The binder covers a largely hydrophobic surface of the aspartic peptidase DDI1-type domain-containing protein from Nymphaea colorata. Strands rich in methionine form most of the patch, with a helical lysine and phenylalanine to one side and polar residues to the other.

Target sequence: MENKELMYLYVTLNGMSTIVKVDSEATHNFVSREDAERVGLKSVPQQRTLKTVNSEARSILGEAKGVTVQIEGWTGVTNFFVVPLDDFKVILGMEFLRGQNAMMLSKFNTLMLMDADQSHTMHCHSTRSKSQPTLFAM

Starting design, a 65-residue minibinder: NQEILDRLFPEMVRRADGDASAFPRVMGETLIENGVTEVKIPMRIIEMASERYLVYAEEQRRANQ

Backbone model:
């Protein structure tokens, strides 16, 4: 797991455009404090902690539940932990991928979502960044 | 899942018509049209089809060069 491809795309959160990284190694969905404020997410306090592989646990600032996510012609609802880290705006992790039956097809620069009646394929840009640590909510 | 993929893969290749960028869409459409929605399921089939198509596309590229 020393190198991984991250895909990013623009999505609409709570009616506002933001750049999102899709990361299958992240346990949950995360939003930076700054971007949560910018897009107007309402959050409630949380007692959980955020951990990276190489750092001490930090307090999660809150959780925004029931956030509308729109990607091109697809609309869904998911949750985000608001975190005090600022080296990303938004991460969609396994909470989103598993919850929405979605797959990263990085060799095709595609995020694919499957419903029972249709599939959605969204073009993404990939990055070969080693630097983004795996995030855990505990 | 291999049996489903073996049955549907030739149709996926034909429908993509040499356009690798269209393959994810073609995969999804072909699976849904053939009722492959009750397994958990399209994810594993999608992984297998994606890997097979990358091999196929490379073989086609070499044959044309």
């Amino acid at each position: 797991m020393e190198n991984k491809e991250l895909m990013y795309l623009y999505v609409t959160l709570n009616g506002m455009s933001t750049i999102v990284k899709v990361d299958s190694e992240a346990t949950h969905n995360f939003v930076s404090r700054e971007d949560a404020e910018r897009v107007g997410l309402k959050s409630v306090p949380q007692q959980r902690t955020l951990k990276t592989v190489n750092s001490e646990a930090r307090s999660i600032l809150g959780e925004a539940k029931g956030v509308t996510v729109q990607i091109e012609g697809w609309t869904g609802v998911t949750n985000f932990f608001v975190v005090p880290l600022d080296d990303f705006k938004v991460i969609l992790g396994m909470e989103f991928l598993r919850g929405q039956n979605a797959m990263m097809l990085s060799k095709f620069n595609t995020l694919m979502l499957m419903d029972a009646d249709q599939s959605h394929t969204m073009h993404c840009h990939s990055t070969r960044s080693k630097s983004q640590p795996t995030l855990f909510a505990m | 899942n291999q049996e489903i993929l073996d049955r549907l893969f030739p149709e996926m290749v034909r429908r993509a018509d040499g356009d690798a960028s269209a393959f994810p869409r073609v995969m999804g459409e072909t699976l849904i049209e053939n009722g492959v929605t009750e397994v958990k399921i399209p994810m594993r089939i999608i992984e297998m089809a994606s890997e097979r198509y990358l091999v196929y596309a490379e073989e086609q590229r070499r044959a044309n060069q």

At the start, the binder's second helix sets Phe23 and Pro24 against target Phe108, and Ile32 against target Met114, Asp117, Gln118 and Ser119. Its third helix lays Pro42, Met43, Ile46 and Glu47 over the target's methionines and reaches Phe108 with Tyr53 and Leu54. All structures and outcomes here are computed, and none is confirmed by experiment. Each mutant is compared with its parent, the best design so far.

The mutant with R25S and E47W ranks worse than the starting design. In the parent, binder Arg25 grazes target Ser119 and Thr121, while Glu47 rests on target Met103. The mutant has no reliable placement, so the contacts cannot say whether the short serine or the bulky tryptophan is responsible.

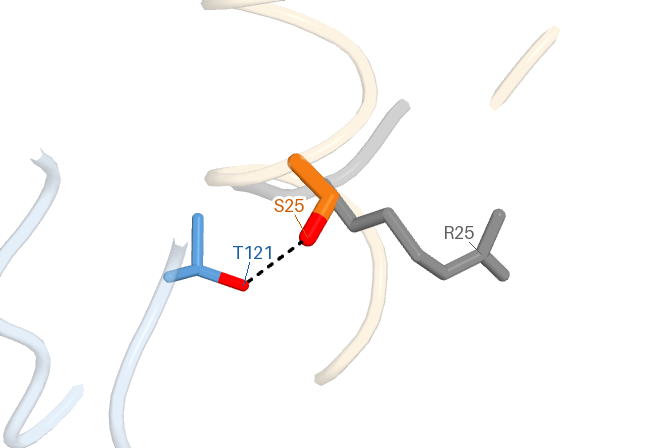
R25S near target Thr121, with the old side chain in gray, the new one in orange and target residues in blue. Throughout, dashed lines are the polar contacts of just the one model drawn; the text counts only contacts that most of the models share.

With E47K and Y53K, the design ranks far worse. The edits reverse the charge beside target Met103 and take away an aromatic ring that lies against target Phe108. Lysine may be a poor partner for these nonpolar residues, but the predicted complex is too uncertain to show it.

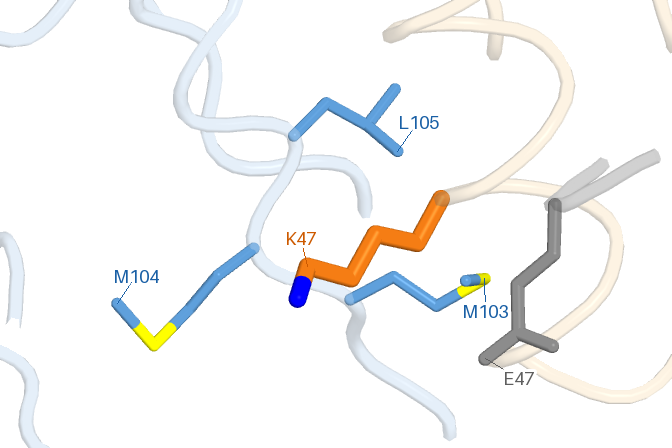
E47K by target Met103, Met104 and Leu105, with the mutant laid onto the parent's pose.

I32N with L54I is expected to give a much weaker binder. Binder Ile32, which lies against target Met114 and its polar neighbors, becomes an amide, and Leu54, against target Lys107 and Phe108, becomes a β-branched residue generally less suited to a helix. Both ends of the interface change, and no dependable pose emerges.

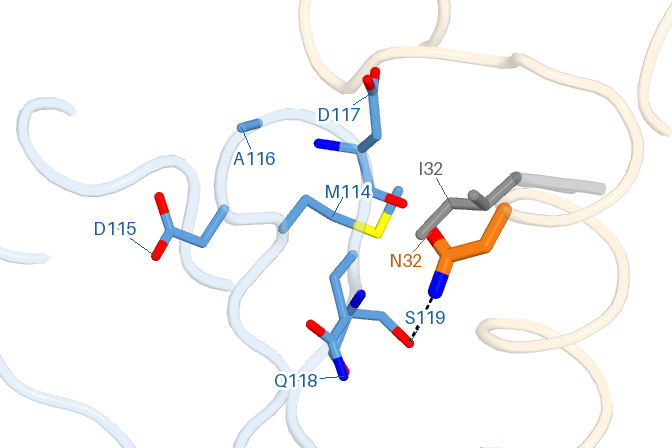
I32N beside the target stretch from Met114 to Ser119.

Pairing A20Q with Y53F ranks far below the parent. Both binder positions face target Phe108, Ala20 only lightly and Tyr53 in full contact. Phenylalanine keeps the ring and drops just the hydroxyl, yet the binder's position becomes uncertain. The contacts do not explain so large a loss.

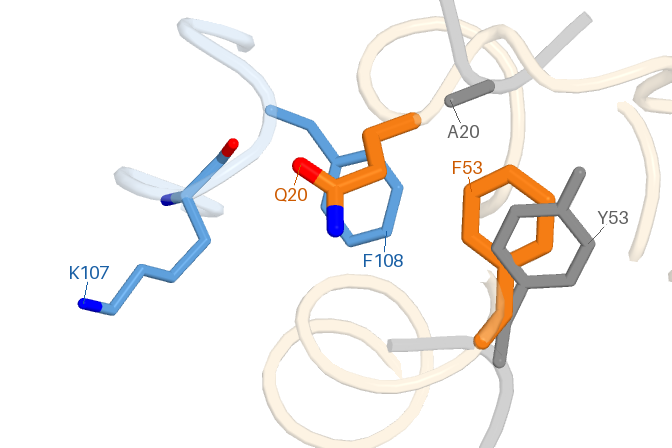
Y53F and A20Q near target Lys107 and Phe108, with the mutant laid onto the parent's pose.

The mutant carrying R25Y and G28N ranks worse. Binder Gly28, one helical turn from Arg25, just brushes target Met112, Met114 and Ser119. A side chain there might crowd the target's strands, though without a trustworthy pose this remains a guess.

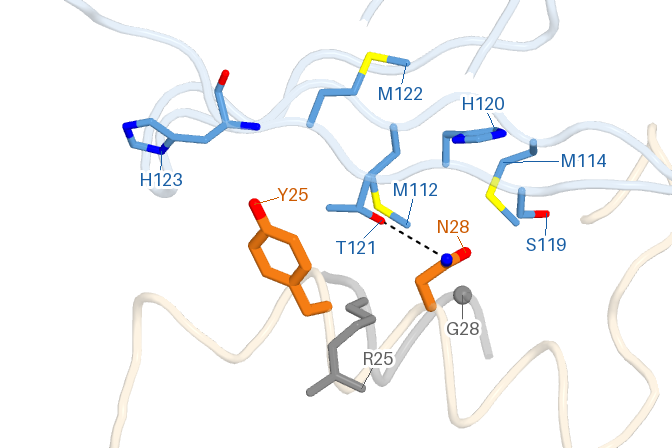
G28N and R25Y facing target Met112, Met114, Ser119 and Thr121.

A20Y together with V39P ranks better. Where the binder's alanine only grazes target Phe108, Tyr20 packs against it and forms a hydrogen bond to the backbone of target Lys107. Tyrosine seems to suit such a spot, offering a ring for the aromatic neighbor and a hydroxyl for the main chain. Binder position 39 makes no lasting contact as either valine or proline, although proline may help start the third helix. The contacts point toward the tyrosine, but the edits are not separated. Both carry forward into the new parent.

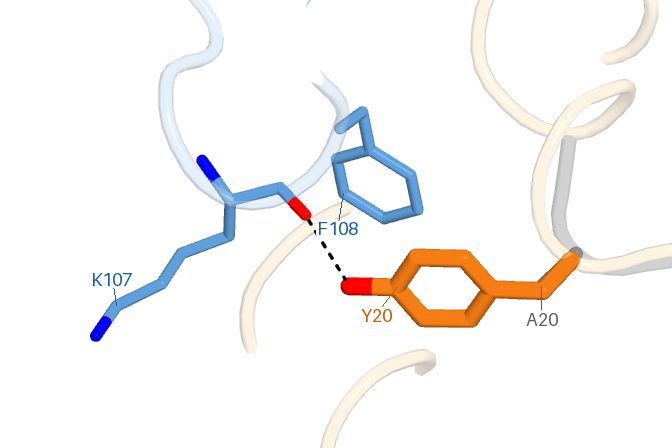
A20Y beside target Lys107 and Phe108.

P24I plus G28L ranks far worse than this parent. In the binder's second helix, Pro24 nestles among target Leu105, Phe108 and Thr110, and Gly28 passes close to target Met112 and Met114. Both replacements are hydrophobic, but their bulk may hold the helix away from the surface. The mutant cannot be placed reliably enough to check.

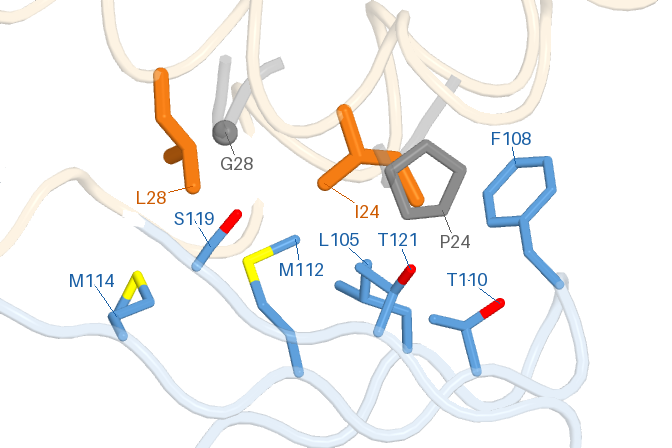
P24I and G28L opposite target Leu105, Phe108, Thr110, Met112 and Met114.

F23L and I32F yield a design expected to be a weaker binder. Binder Leu23 still meets target Phe108. Phe32 keeps target Met114 but exchanges Asp117, Gln118 and Ser119 for Asn101 and Met103, and the binder sits in a different pose. The larger ring may not fit the original arrangement.

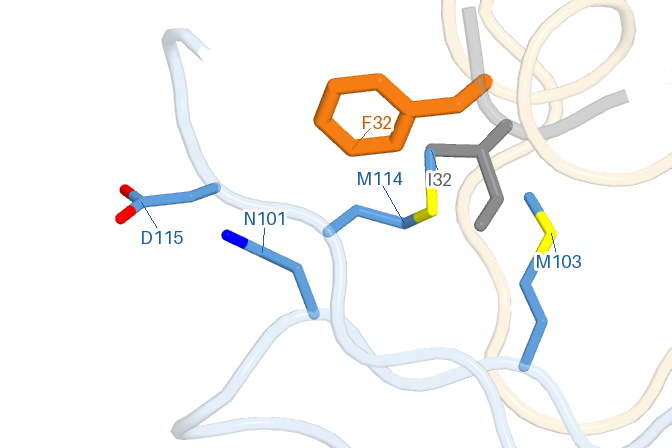
I32F near target Asn101, Met103 and Met114, with the parent laid onto the mutant's pose.

With P42F and E51D, the mutant ranks far better. In the parent, binder Pro42 no longer holds a consistent contact, whereas Phe42 reaches from the third helix to target Met112, Met114 and Ser119. Flexible methionine side chains pack well around aromatic rings, which plausibly helps here. Binder Thr37 and Pro39 also settle onto target Met114, while Thr37 leaves target Ala116 and Ile32 leaves target Gln118. Position 51 has no regular partner with either acid, but its share of the gain cannot be separated. Both edits carry forward.

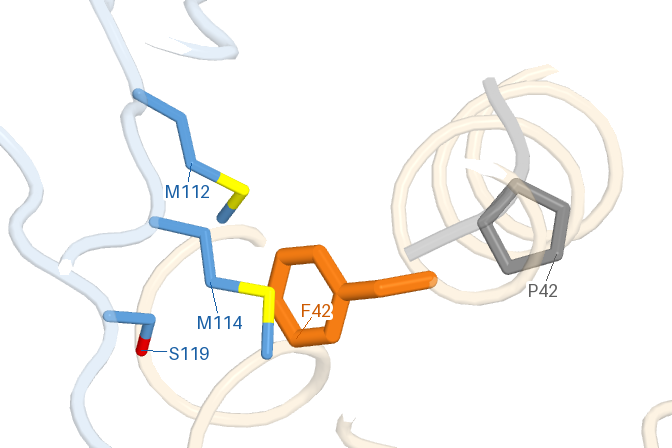
P42F beside target Met112, Met114 and Ser119.

F23V with P24A ranks about level with the new parent. Binder Val23 keeps the contact with target Phe108. Ala24 retains target Thr110 but lets go of Leu105 and Phe108, and binder Ile32 regains target Gln118. Smaller nonpolar residues seem to be tolerated here, but the parent stays as it is.

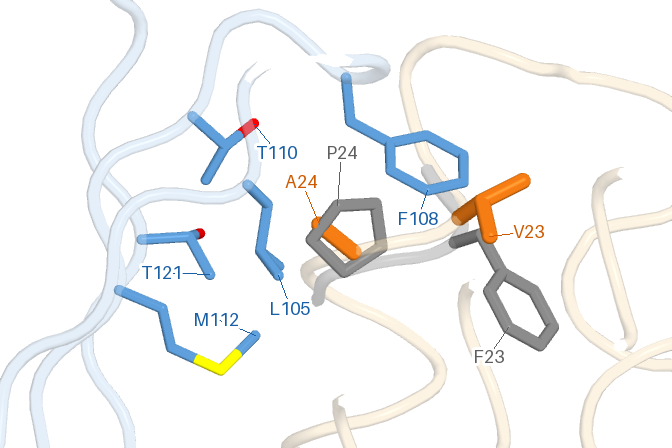
P24A and F23V near target Leu105, Phe108 and Thr110.

The combination of G28F and P39I is expected to be a much weaker binder. Binder Phe28 lies on target Met112, Met114 and Ser119, the same residues that Phe42 covers in the parent, and Phe42 loses Met112. Ile39 keeps target Asn101 but not Met114, and binder Ile32 and Thr37 lose their contacts with target Asp117 and Met114. The two rings may be competing for one patch.

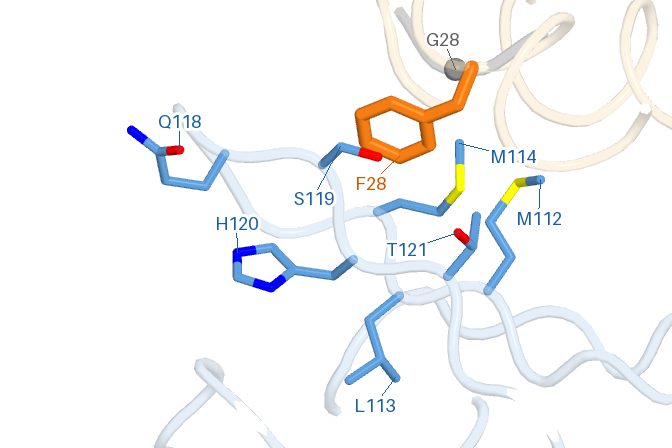
G28F facing target Met112, Met114 and Ser119.

I32E and F42M leave the ranking essentially unchanged. Binder Glu32 trades target Asp117 for Gln118 and hydrogen bonds to both the backbone and side chain of target Ser119. Met42 keeps only target Met114 of the ring's partners. Elsewhere, binder Lys40 gains a hydrogen bond to target Asn101, Pro24 reaches target Met112, and Met43 meets target Met114 as Thr37 leaves it. The new contacts may offset the lost packing. Neither edit is kept.

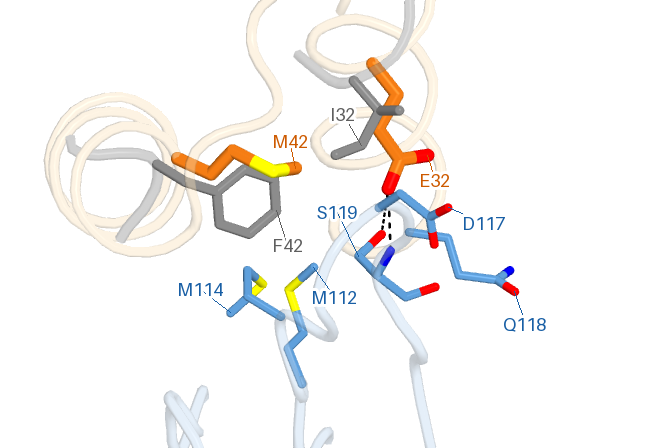
I32E and F42M by target Met112, Met114, Asp117, Gln118 and Ser119.

When P39G accompanies F42L, the design ranks far worse. Glycine gives up the binder proline's contacts with target Asn101 and Met114, and Leu42 touches Met114 without reaching Met112 or Ser119. Binder Thr37 also comes off Met114, although Ile32 picks up target Met114, Gln118 and Ser119. Thinner packing and a more flexible helix start could both contribute.

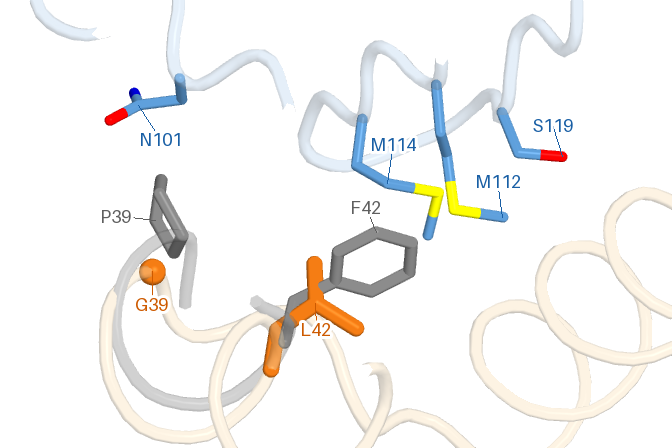
F42L and P39G near target Asn101, Met112, Met114 and Ser119.

Y20P with M43F is expected to bind about as well as the parent. Binder Pro20 loses the hydrogen bond to target Lys107 and only skims Phe108. Phe43 keeps the methionine's partners, target Asn101 and Met103, and adds Ala102, Met112, Leu113 and Met114, while binder Thr37 and Ile46 lose target Met114 and Met103 respectively. A gain at one end may cancel a loss at the other. The parent is retained.

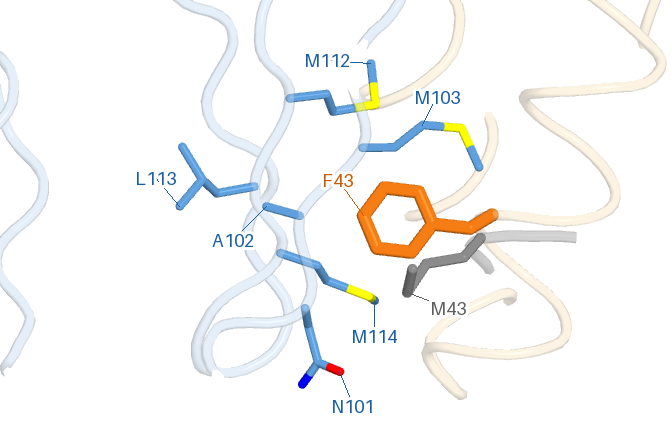
M43F over target Asn101 to Met103 and Met112 to Met114.

The mutant with P39H and F42L ranks worse. Binder His39 touches target Asn101 and hydrogen bonds to it but gives up Met114, and Leu42 again reaches only Met114. Binder Ile32 gains target Met114 and Gln118, while Thr37 loses Met114 and Met43 loses Asn101. The drop is smaller than with glycine beside the same leucine, suggesting that a side chain at position 39 is useful.

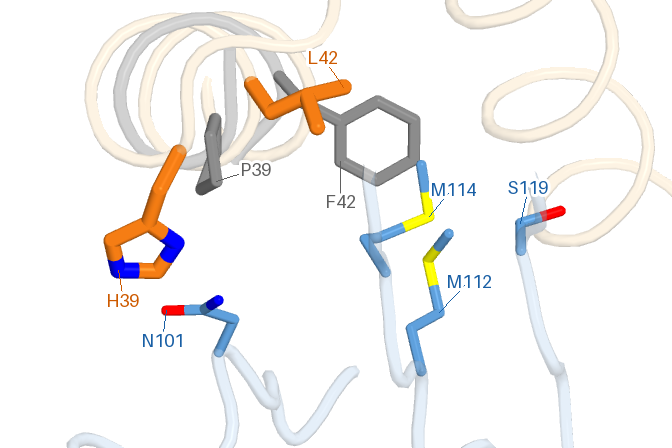
F42L and P39H near target Asn101, Met112, Met114 and Ser119.

I32D and S50W give a design expected to be a far weaker binder. In the parent, binder Ile32 lies by target Asp117, and Ser50 lightly touches target Leu105 and Phe108. The mutant docks differently: Asp32 forms a salt bridge with target Lys107, while Trp50 rests on target Met114 and Ser119 and hydrogen bonds to the backbone of Asp115. Each position has moved to the opposite side of the patch, perhaps because tryptophan has no room in the original pose.

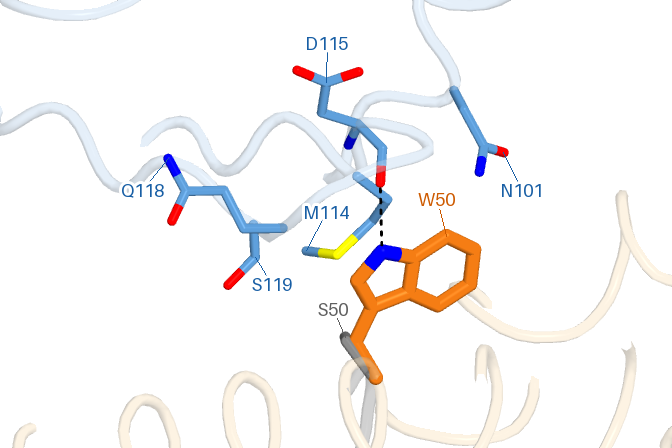
S50W near target Met114, Asp115 and Ser119, with the parent laid onto the mutant's pose.

G28Q combined with S50A ranks worse. Binder Gln28 presses on target Met112 and Ser119, which glycine only brushes, and Ala50 stays in faint contact with target Phe108. Binder Ile32, Thr37 and Pro39 lose target Asp117, Met114 and Asn101 respectively. As with phenylalanine, filling position 28 appears to cost contacts nearby.

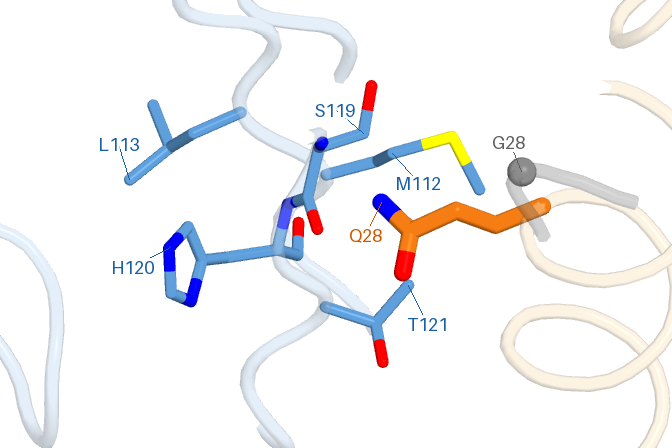
G28Q facing target Met112, Ser119 and Thr121.

The best design overall carries A20Y, V39P, P42F and E51D. It ranks far better than the start, and its interface is predicted with confidence.

Final design: NQEILDRLFPEMVRRADGDYSAFPRVMGETLIENGVTEPKIFMRIIEMASDRYLVYAEEQRRANQ

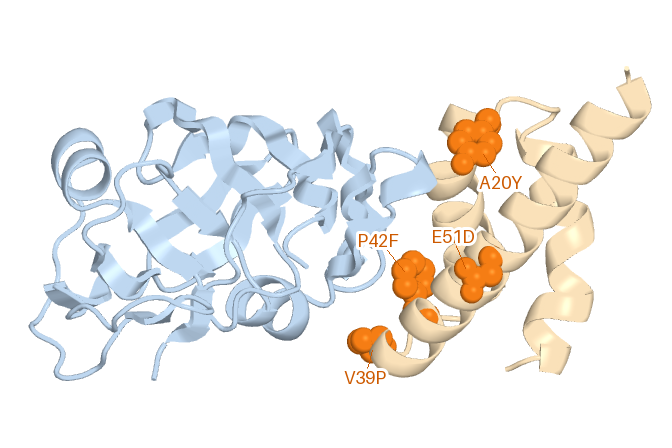
The final complex, with the target in pale blue, the binder in pale orange and the side chains that differ from the start as orange spheres.

Against this target, the predictions favor nonpolar cover over the methionine strands and around Phe108. On the strands, they favor an aromatic ring at binder position 42, against target Met112 and Met114, supported by Pro39 and hydrophobic residues at 43 and 46. Around target Phe108, they favor binder Tyr20, which also bonds to the backbone of target Lys107, along with Tyr53 and Leu54. Binder positions 23 and 24 tolerate smaller nonpolar residues, and position 32 takes isoleucine or, alongside Met42, a hydrogen-bonding glutamate.

The predictions also favor keeping binder Gly28, since every mutant with a side chain there ranks lower, and leaving Arg25, Glu47 and Ser50 in place. They disfavor designs that add bulk at 24 or 50, or that put leucine at 42 while replacing Pro39. Because every edit comes paired with another, these preferences for single positions remain inferences.